# Fitting a minibinder to YfaZ

The surface of YfaZ considered here is a largely nonpolar face of β-strands, bordered by loops and by a helical stretch near the protein's N-terminus. YfaZ comes from the Burkholderia cepacia complex, and a 70-residue minibinder covers this face with two helices. All structures and binding effects below are a prediction model's estimates, not measurements.

Target sequence: MKIGRFVVACVGVLLSGSVQAGNYAVFLSEKYQNFSREPTGTGLGFTIDASHRRNDTYAIGPGLGLSVPLGALSLFVGGKALYIHSPAAGKGVATPVGVAANVRLSNMLSVSSRLFYTPKAAFNSRLGGYVQTGIGVRMNVDPAIVEVGWRYERIAGRNGASGQKLLNGPYVGLGFTF

Starting binder: LYEILAVLLITQEKAIQALEQRARELEERARDSGDDETREELERVIEKLRKMKIVQKFLKPIFEIVKKDN

Here is the predicted structure of the unmutated complex.
């Protein structure tokens, strides 16, 4: 499928040069796929997101922010630059800003959550809004990651156009940390 | 589906290669100096590499099943 190959190529470019330490995972649901990189250190960190709704819609790009470990809580605050293609909502670049948090419950379990949205003023004229949010329970059996949760990701149209929902539902995640 | 899993596997292979390179560097330094700290880090890297290869063994069959159904 040509959109899937484009997403793979874009992630390859974003990973070009080297693979840095962090959490790498794919998140799966009906008609929805996501590849994600999360920083694991303290200080300046980068993200990679590639979301794809089967055969029509994708959002892909890097992010940058600040990771702050606060004991059992790990907090990331930052923004992302996502290239968005949606038949219903249009195409362009969104710059969502927001936070991600991970609360450690035990040696193996944590609750992860995230909220990123694009303020209206940060959009070009082709897109009306962007939001990604979710919450999940993550199991870490070093180096493996497994997660289940609920995610909402949506692209809003402009000038009365209907939006495009990439996911509003449960997901399963699989990945690794190194 | 199989494309996104392929990205994860390629990323994991690159991570394994990075760990292998780190292990080679530490092994050389441990031979030269005999430093206890270097030997301890080498052991940690080797153990991480072993665990990563185990995870890879579980991920590859999942990818092949998904690829076959495509």

The binder's first helix lies across the target's Tyr24, Val26, Phe35 and Phe176, while its second reaches the target's Asp142, Pro143 and Phe178. Edits always refer to the binder. Each variant is built from, and compared with, the best design so far, called the parent.

## Variant 1: K51M

Methionine replaces Lys51, a second-helix residue that rests against the target's Pro143. The variant scores far below the parent and is discarded.

The model no longer places the binder with confidence. Methionine resembles lysine's long hydrocarbon stem but lacks its charged tip, so the charge may matter, perhaps because the target's Asp142 is nearby. The parent shows no salt bridge from Lys51, however, so this is conjecture.

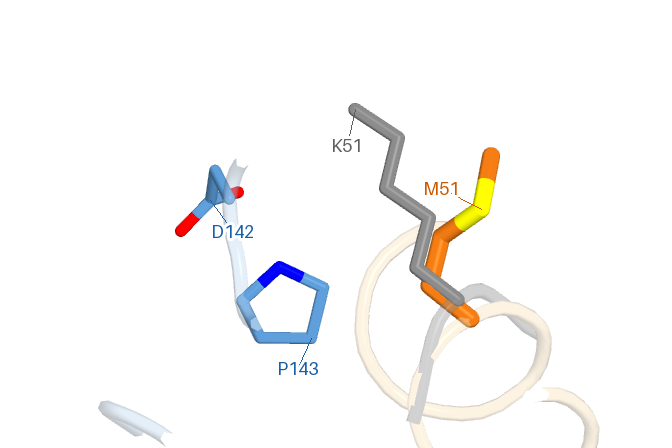
K51M laid onto the parent's pose near the target's Asp142 and Pro143, with the old side chain gray, the new one orange and target residues blue. Only one of the repeated predictions is pictured each time, with dashes for its possible hydrogen bonds; the text goes by what most predictions agree on, which may be fewer bonds.

## Variant 2: I4N

Ile4, near the start of the first helix, packs against the target's Val26, Gln33, Asn34 and Phe35. With asparagine in its place, the modelled interaction gets much weaker, and the parent is kept.

No reliable pose emerges. An amide pressed against valine and phenylalanine would give up water without necessarily finding hydrogen-bond partners, which may explain the loss.

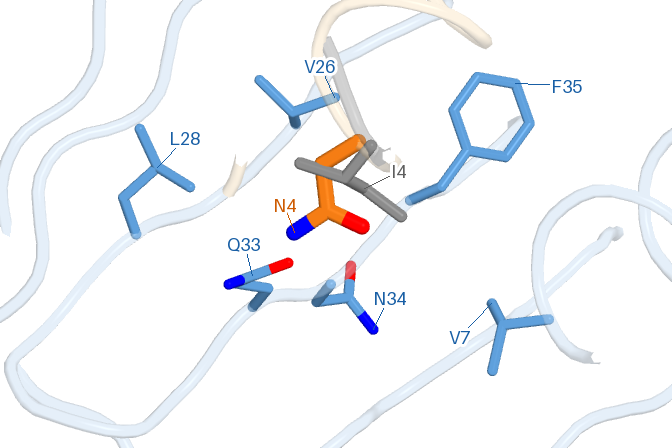
I4N laid onto the parent's pose, with the target's Val26, Leu28, Gln33, Asn34 and Phe35.

## Variant 3: I4G

Glycine replaces the same isoleucine, removing the side chain that lies on the target's Val26 and Phe35 and their neighbors. This variant scores above the parent and becomes the new parent.

Gly4 makes a backbone hydrogen bond to the target's Gln33. The binder's Glu3 also hydrogen-bonds to Gln33 and trades contacts with the target's Gly4 and Val8 for one with its Val7. Meanwhile the binder's Leu5 reaches the target's Val26, and the binder's Val7 leaves the target's Val8. Removing the side chain probably lets the helix settle closer to the strands, an option that asparagine would not offer.

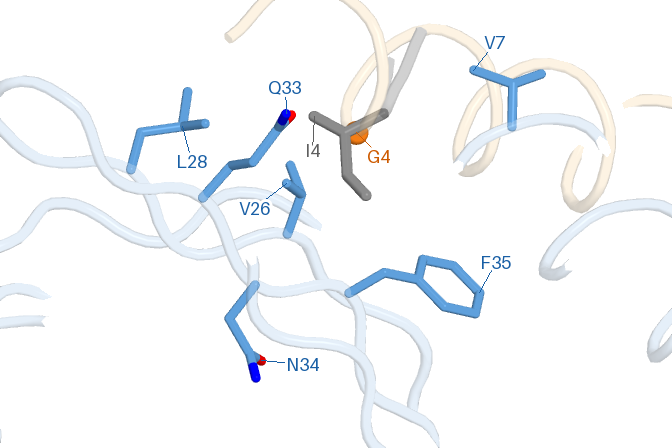
I4G beside the target's Val26, Leu28, Gln33, Asn34 and Phe35.

## Variant 4: E3I

Isoleucine takes the place of Glu3, which touches the target's Val7 and hydrogen-bonds to its Gln33. The modelled interaction gets weaker, so glutamate stays.

Ile3 rests on the target's Gly4 and cannot form a side-chain hydrogen bond. Farther along the helix, the binder's Val7 loses the target's Val7, and Thr11 loses the target's Leu14. One new nonpolar contact apparently does not repay the lost polar link and packing.

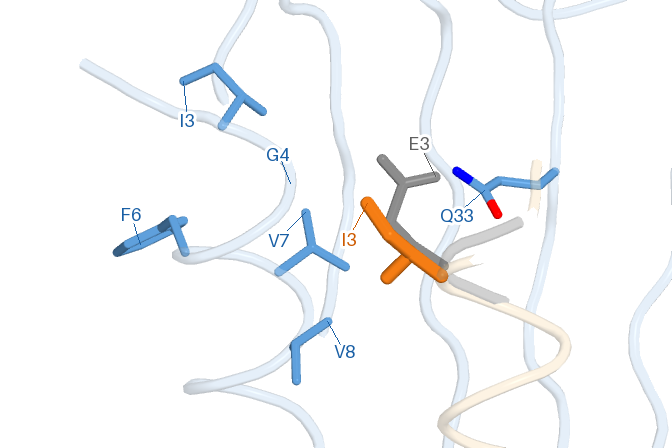
E3I with the target's Ile3, Gly4, Phe6, Val7, Val8 and Gln33.

## Variant 5: K51W/M52F

Two second-helix neighbors become aromatic. In the parent, Lys51 and Met52 both lie against the target's Pro143, and Met52 also reaches its Phe176. The pair scores well below the parent and is dropped.

The binder's position becomes uncertain. Rigid rings may fit poorly where flexible chains once lay, but the edits cannot be separated. Variant 1 shows that replacing Lys51 alone can do comparable harm, so the effect of Phe52 is unknown.

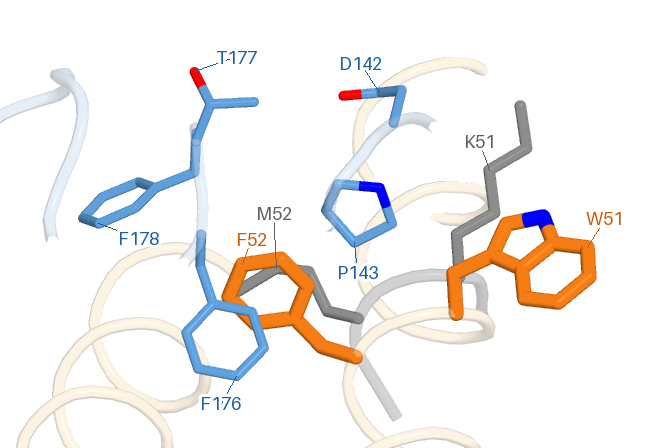
K51W/M52F near the target's Asp142, Pro143, Phe176, Thr177 and Phe178.

## Variant 6: K14A

Lys14, in the first helix, leans on Val19 in a target loop. Shortening it to alanine leaves the modelled interaction essentially unchanged, and the parent remains.

Ala14 only grazes Val19. Neither lysine's reach nor its charge seems to contribute much at this position.

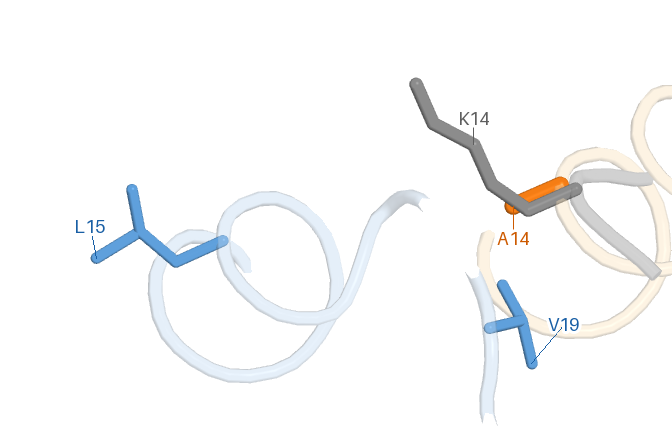
K14A beside the target's Leu15 and Val19.

## Variant 7: L1F/L19D

Leu1, at the binder's loose N-terminus, touches the target's Leu28, and Leu19 in the first helix touches its Phe178. They become phenylalanine and aspartate, respectively. The modelled interaction gets far weaker, and neither edit is kept.

The model finds no dependable arrangement for the complex. A carboxylate is a poor partner for the nonpolar ring of Phe178, which makes Asp19 a plausible cause, but the bulkier Phe1 could also contribute.

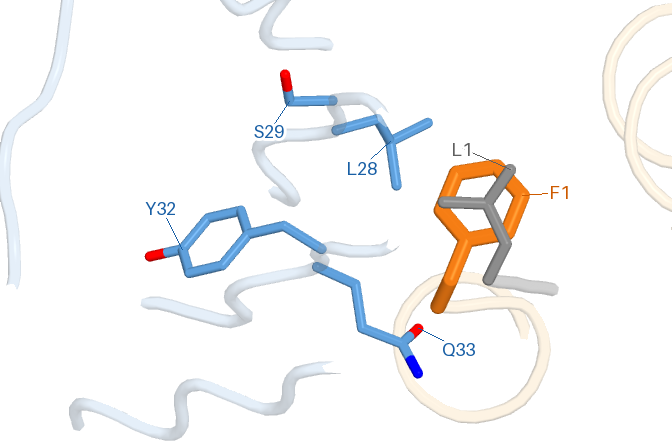
L1F laid onto the parent's pose near the target's Leu28, Ser29, Tyr32 and Gln33.

## Variant 8: L1H/A15Y

Histidine replaces Leu1 beside the target's Leu28, and tyrosine replaces Ala15, a first-helix residue lying against the target's Phe178. Together they score below the parent and are set aside.

The new contacts are nevertheless extensive. His1 keeps Leu28 and hydrogen-bonds to the target backbone at Ser29 and Tyr32. Tyr15 packs against the target's Val19, Tyr24, Phe176 and Phe178, and hydrogen-bonds to Tyr24 and the Gln20 backbone. The binder's Tyr2 and Lys14 also gain contacts, but its Lys48 loses a salt bridge to the target's Asp142.

The large tyrosine may push the second helix away from that partner, although neither edit is tested alone. A larger set of contacts does not guarantee a stronger predicted interaction.

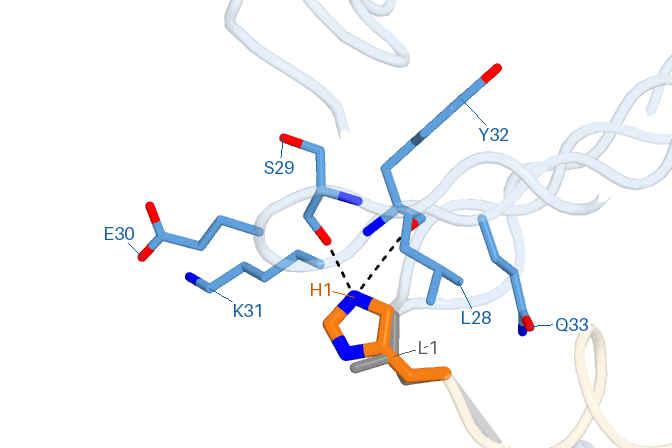
L1H alongside the target's stretch from Leu28 to Gln33.

## Variant 9: A15K

Here Ala15 alone changes, exchanging its methyl group against the target's Phe178 for a lysine side chain. The variant scores far below the parent, which is retained.

No convincing pose is found. Lysine would bring both length and charge into an aromatic patch. Taken with variant 8, this suggests that position 15 suits a small side chain.

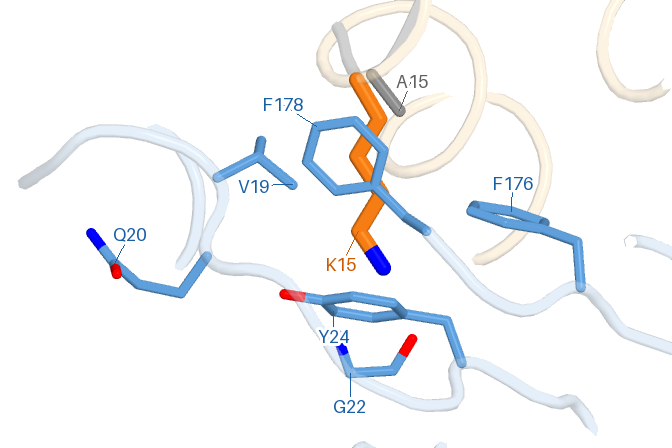
A15K laid onto the parent's pose among the target's Val19, Gln20, Gly22, Tyr24, Phe176 and Phe178.

## Variant 10: Q12L

Gln12 in the first helix lies on the target's Phe176 and is changed to leucine. The variant scores level with the parent and is not carried forward.

Leu12 keeps the Phe176 contact, while the binder's Val7 loses touch with the target's Val7. Glutamine's methylene groups may already supply the packing that this ring needs, leaving little to gain from a more hydrophobic residue.

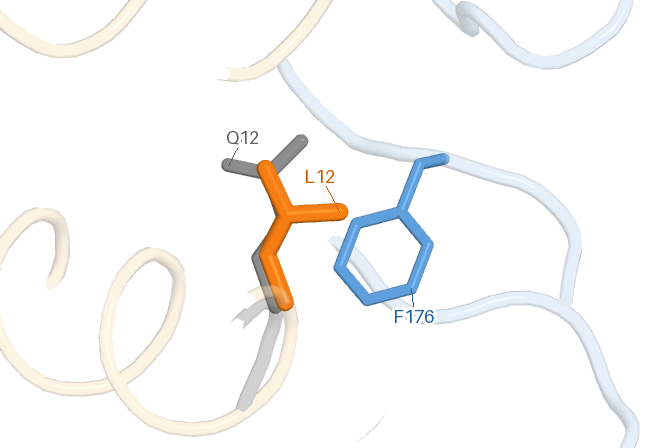
Q12L next to the target's Phe176.

## Variant 11: T11P

Proline replaces Thr11, which sits midway along the first helix against the target's Leu14, Tyr24 and Phe176. The modelled interaction gets much weaker, and threonine stays.

The binder cannot be positioned reliably. Proline lacks the backbone NH needed for helical hydrogen bonding, so it probably distorts the helix that carries much of the interface. This says little about whether threonine itself is needed.

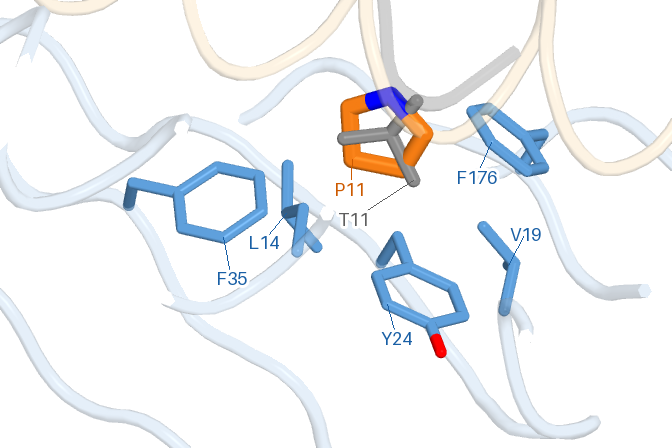
T11P laid onto the parent's pose with the target's Leu14, Val19, Tyr24, Phe35 and Phe176.

## Variant 12: L1D/A18S

Two nonpolar residues become polar: Leu1, which contacts the target's Leu28, and Ala18 in the first helix, which contacts its Phe178. The modelled interaction gets stronger, and this variant becomes the parent, carrying I4G with it.

Asp1 merely brushes the target's Leu28 and Gln33, and Ser18 scarcely reaches Phe178, so the contacts do not explain the gain. Aspartate often stabilizes the N-terminal end of a helix and might do so here, but the improvement can only be credited to the pair.

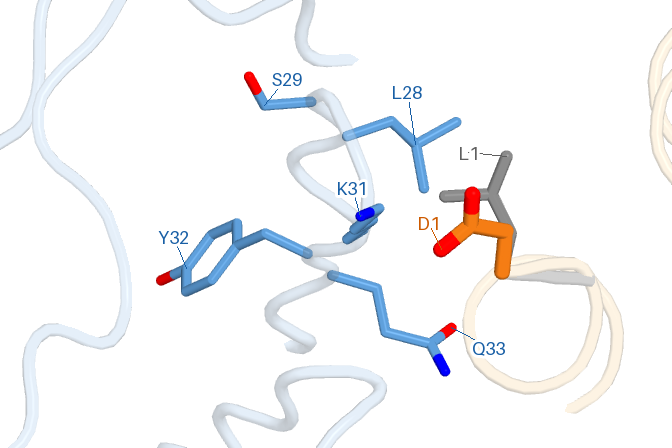
L1D near the target's Leu28, Ser29, Lys31, Tyr32 and Gln33.

## Variant 13: Q12M/K14A

Methionine replaces Gln12 on the target's Phe176, and alanine replaces Lys14 on its Val19. The result scores about even with the parent, which stands.

Both new residues keep those partners. The binder's Ala15 gains the target's Phe176, while its Ile62 loses the target's Leu174. As in variants 6 and 10, these two positions appear tolerant of substitution.

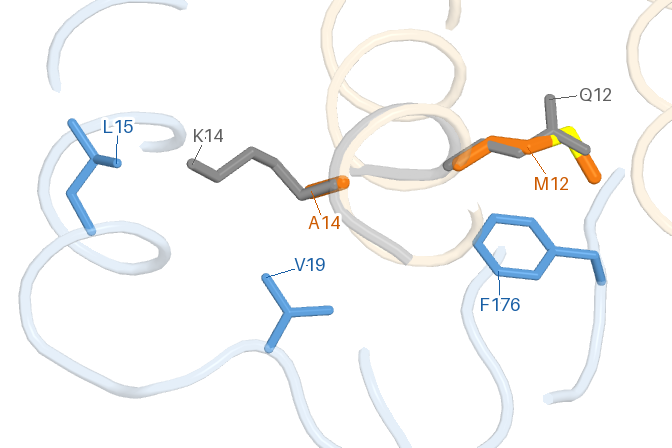
Q12M/K14A with the target's Leu15, Val19 and Phe176.

## Variant 14: T11A/E13Q

Thr11, which in this parent touches the target's Val19, Tyr24 and Phe176, becomes alanine. Glu13, also in the first helix but with no lasting target contact, becomes glutamine. The modelled interaction holds steady, and the edits are not adopted.

Ala11 packs against the target's Leu14 and Tyr24, Gln13 stays clear of the interface, and the binder's Ser18 settles against the target's Phe178. Threonine's hydroxyl therefore seems dispensable, which supports a backbone explanation for the proline result.

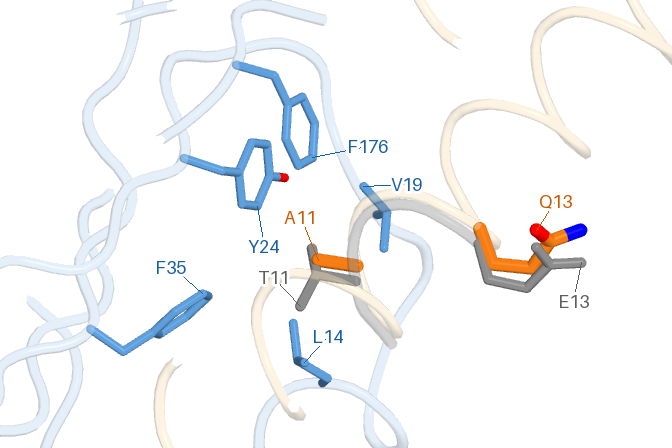
T11A/E13Q with the target's Leu14, Val19, Tyr24, Phe35 and Phe176.

## Variant 15: K48H

Lys48 in the second helix forms a salt bridge with the target's Asp142 and packs against its Phe178. With histidine here, the variant scores far below the parent and is rejected.

Confidence in the pose is lost. Lysine can lay its hydrocarbon stem on a ring while extending a positive charge to a carboxylate. Histidine is shorter and mostly uncharged at neutral pH, so it probably cannot do both jobs.

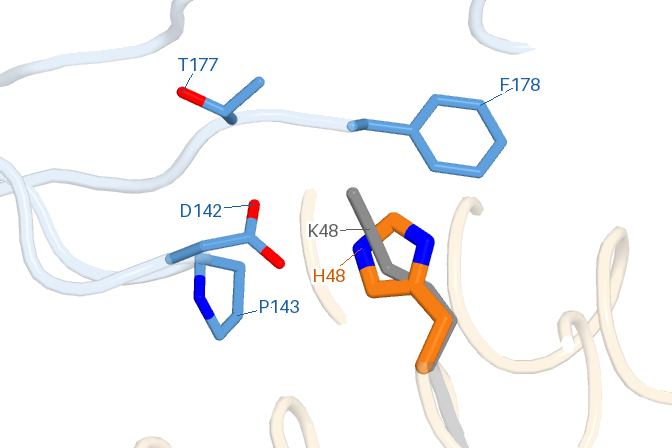
K48H laid onto the parent's pose near the target's Asp142, Pro143, Thr177 and Phe178.

## Variant 16: F58A

Phe58, in the second helix, has no persistent contact with the target. Trimming it to alanine makes no appreciable difference to the modelled interaction, so the parent is kept.

Ala58 is likewise out of contact. The binder's Glu3 now touches the target's Phe6, and its Leu59 touches the target's Leu174, without evident benefit.

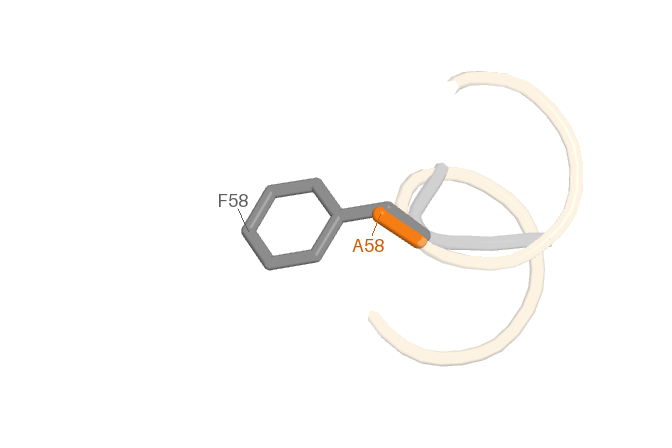
F58A, with no target residue close enough to be drawn.

## Variant 17: E40K

This edit reverses the charge of Glu40, a second-helix residue with no steady partner on the target. The variant scores on a par with the parent and is not kept.

Lys40 finds no partner either. The contrast with position 48 suggests that the placement of a charge matters more here than the binder's net charge.

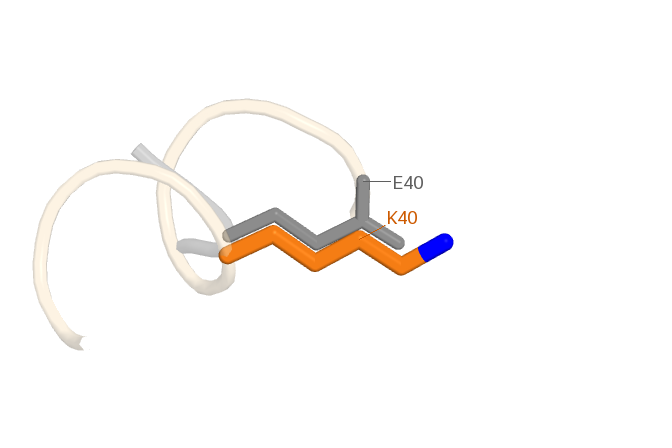
E40K, with no target residue near enough to show.

## The resulting design

The best design overall is variant 12, which carries L1D/I4G/A18S. It scores far above the starting binder, and its interface is predicted with confidence.

Final binder: DYEGLAVLLITQEKAIQSLEQRARELEERARDSGDDETREELERVIEKLRKMKIVQKFLKPIFEIVKKDN

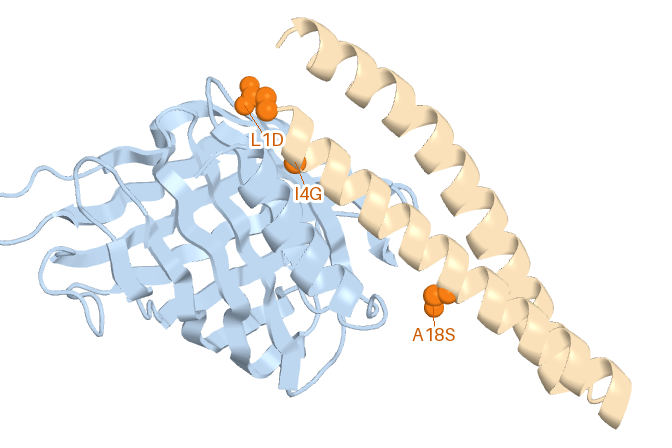
The final complex, with the target pale blue, the binder pale orange and the side chains that differ from the start as orange spheres.

## What YfaZ wants from a binder

The predictions favor an unbroken first helix lying close to the target's strands. Glycine at binder position 4 allows a backbone hydrogen bond to the target's Gln33, and Glu3 is preferred to isoleucine. The binder's Leu5, Val7 and Leu8 cover the nonpolar face around the target's Val26, Phe35 and Tyr24, although their identities are untested. Against the target's Phe178, the predictions favor a small residue at 15 and, less certainly, a nonpolar one at 19. Asp1 and Ser18 are favored as a pair.

On the second helix, the predictions favor lysine at 48, bridging to the target's Asp142, and at 51, against its Pro143. The binder's Met52, Val55 and Ile62 extend the nonpolar packing across the target's Pro143, Ala144, Phe176 and Leu174.

Binder positions 12, 14, 40 and 58 tolerate the substitutions tried, as do 11 and 13 when changed together to alanine and glutamine. The changes to avoid, by these predictions, are asparagine at 4, proline within the first helix, a large or charged side chain at 15, and replacement of the lysine at 48 or 51.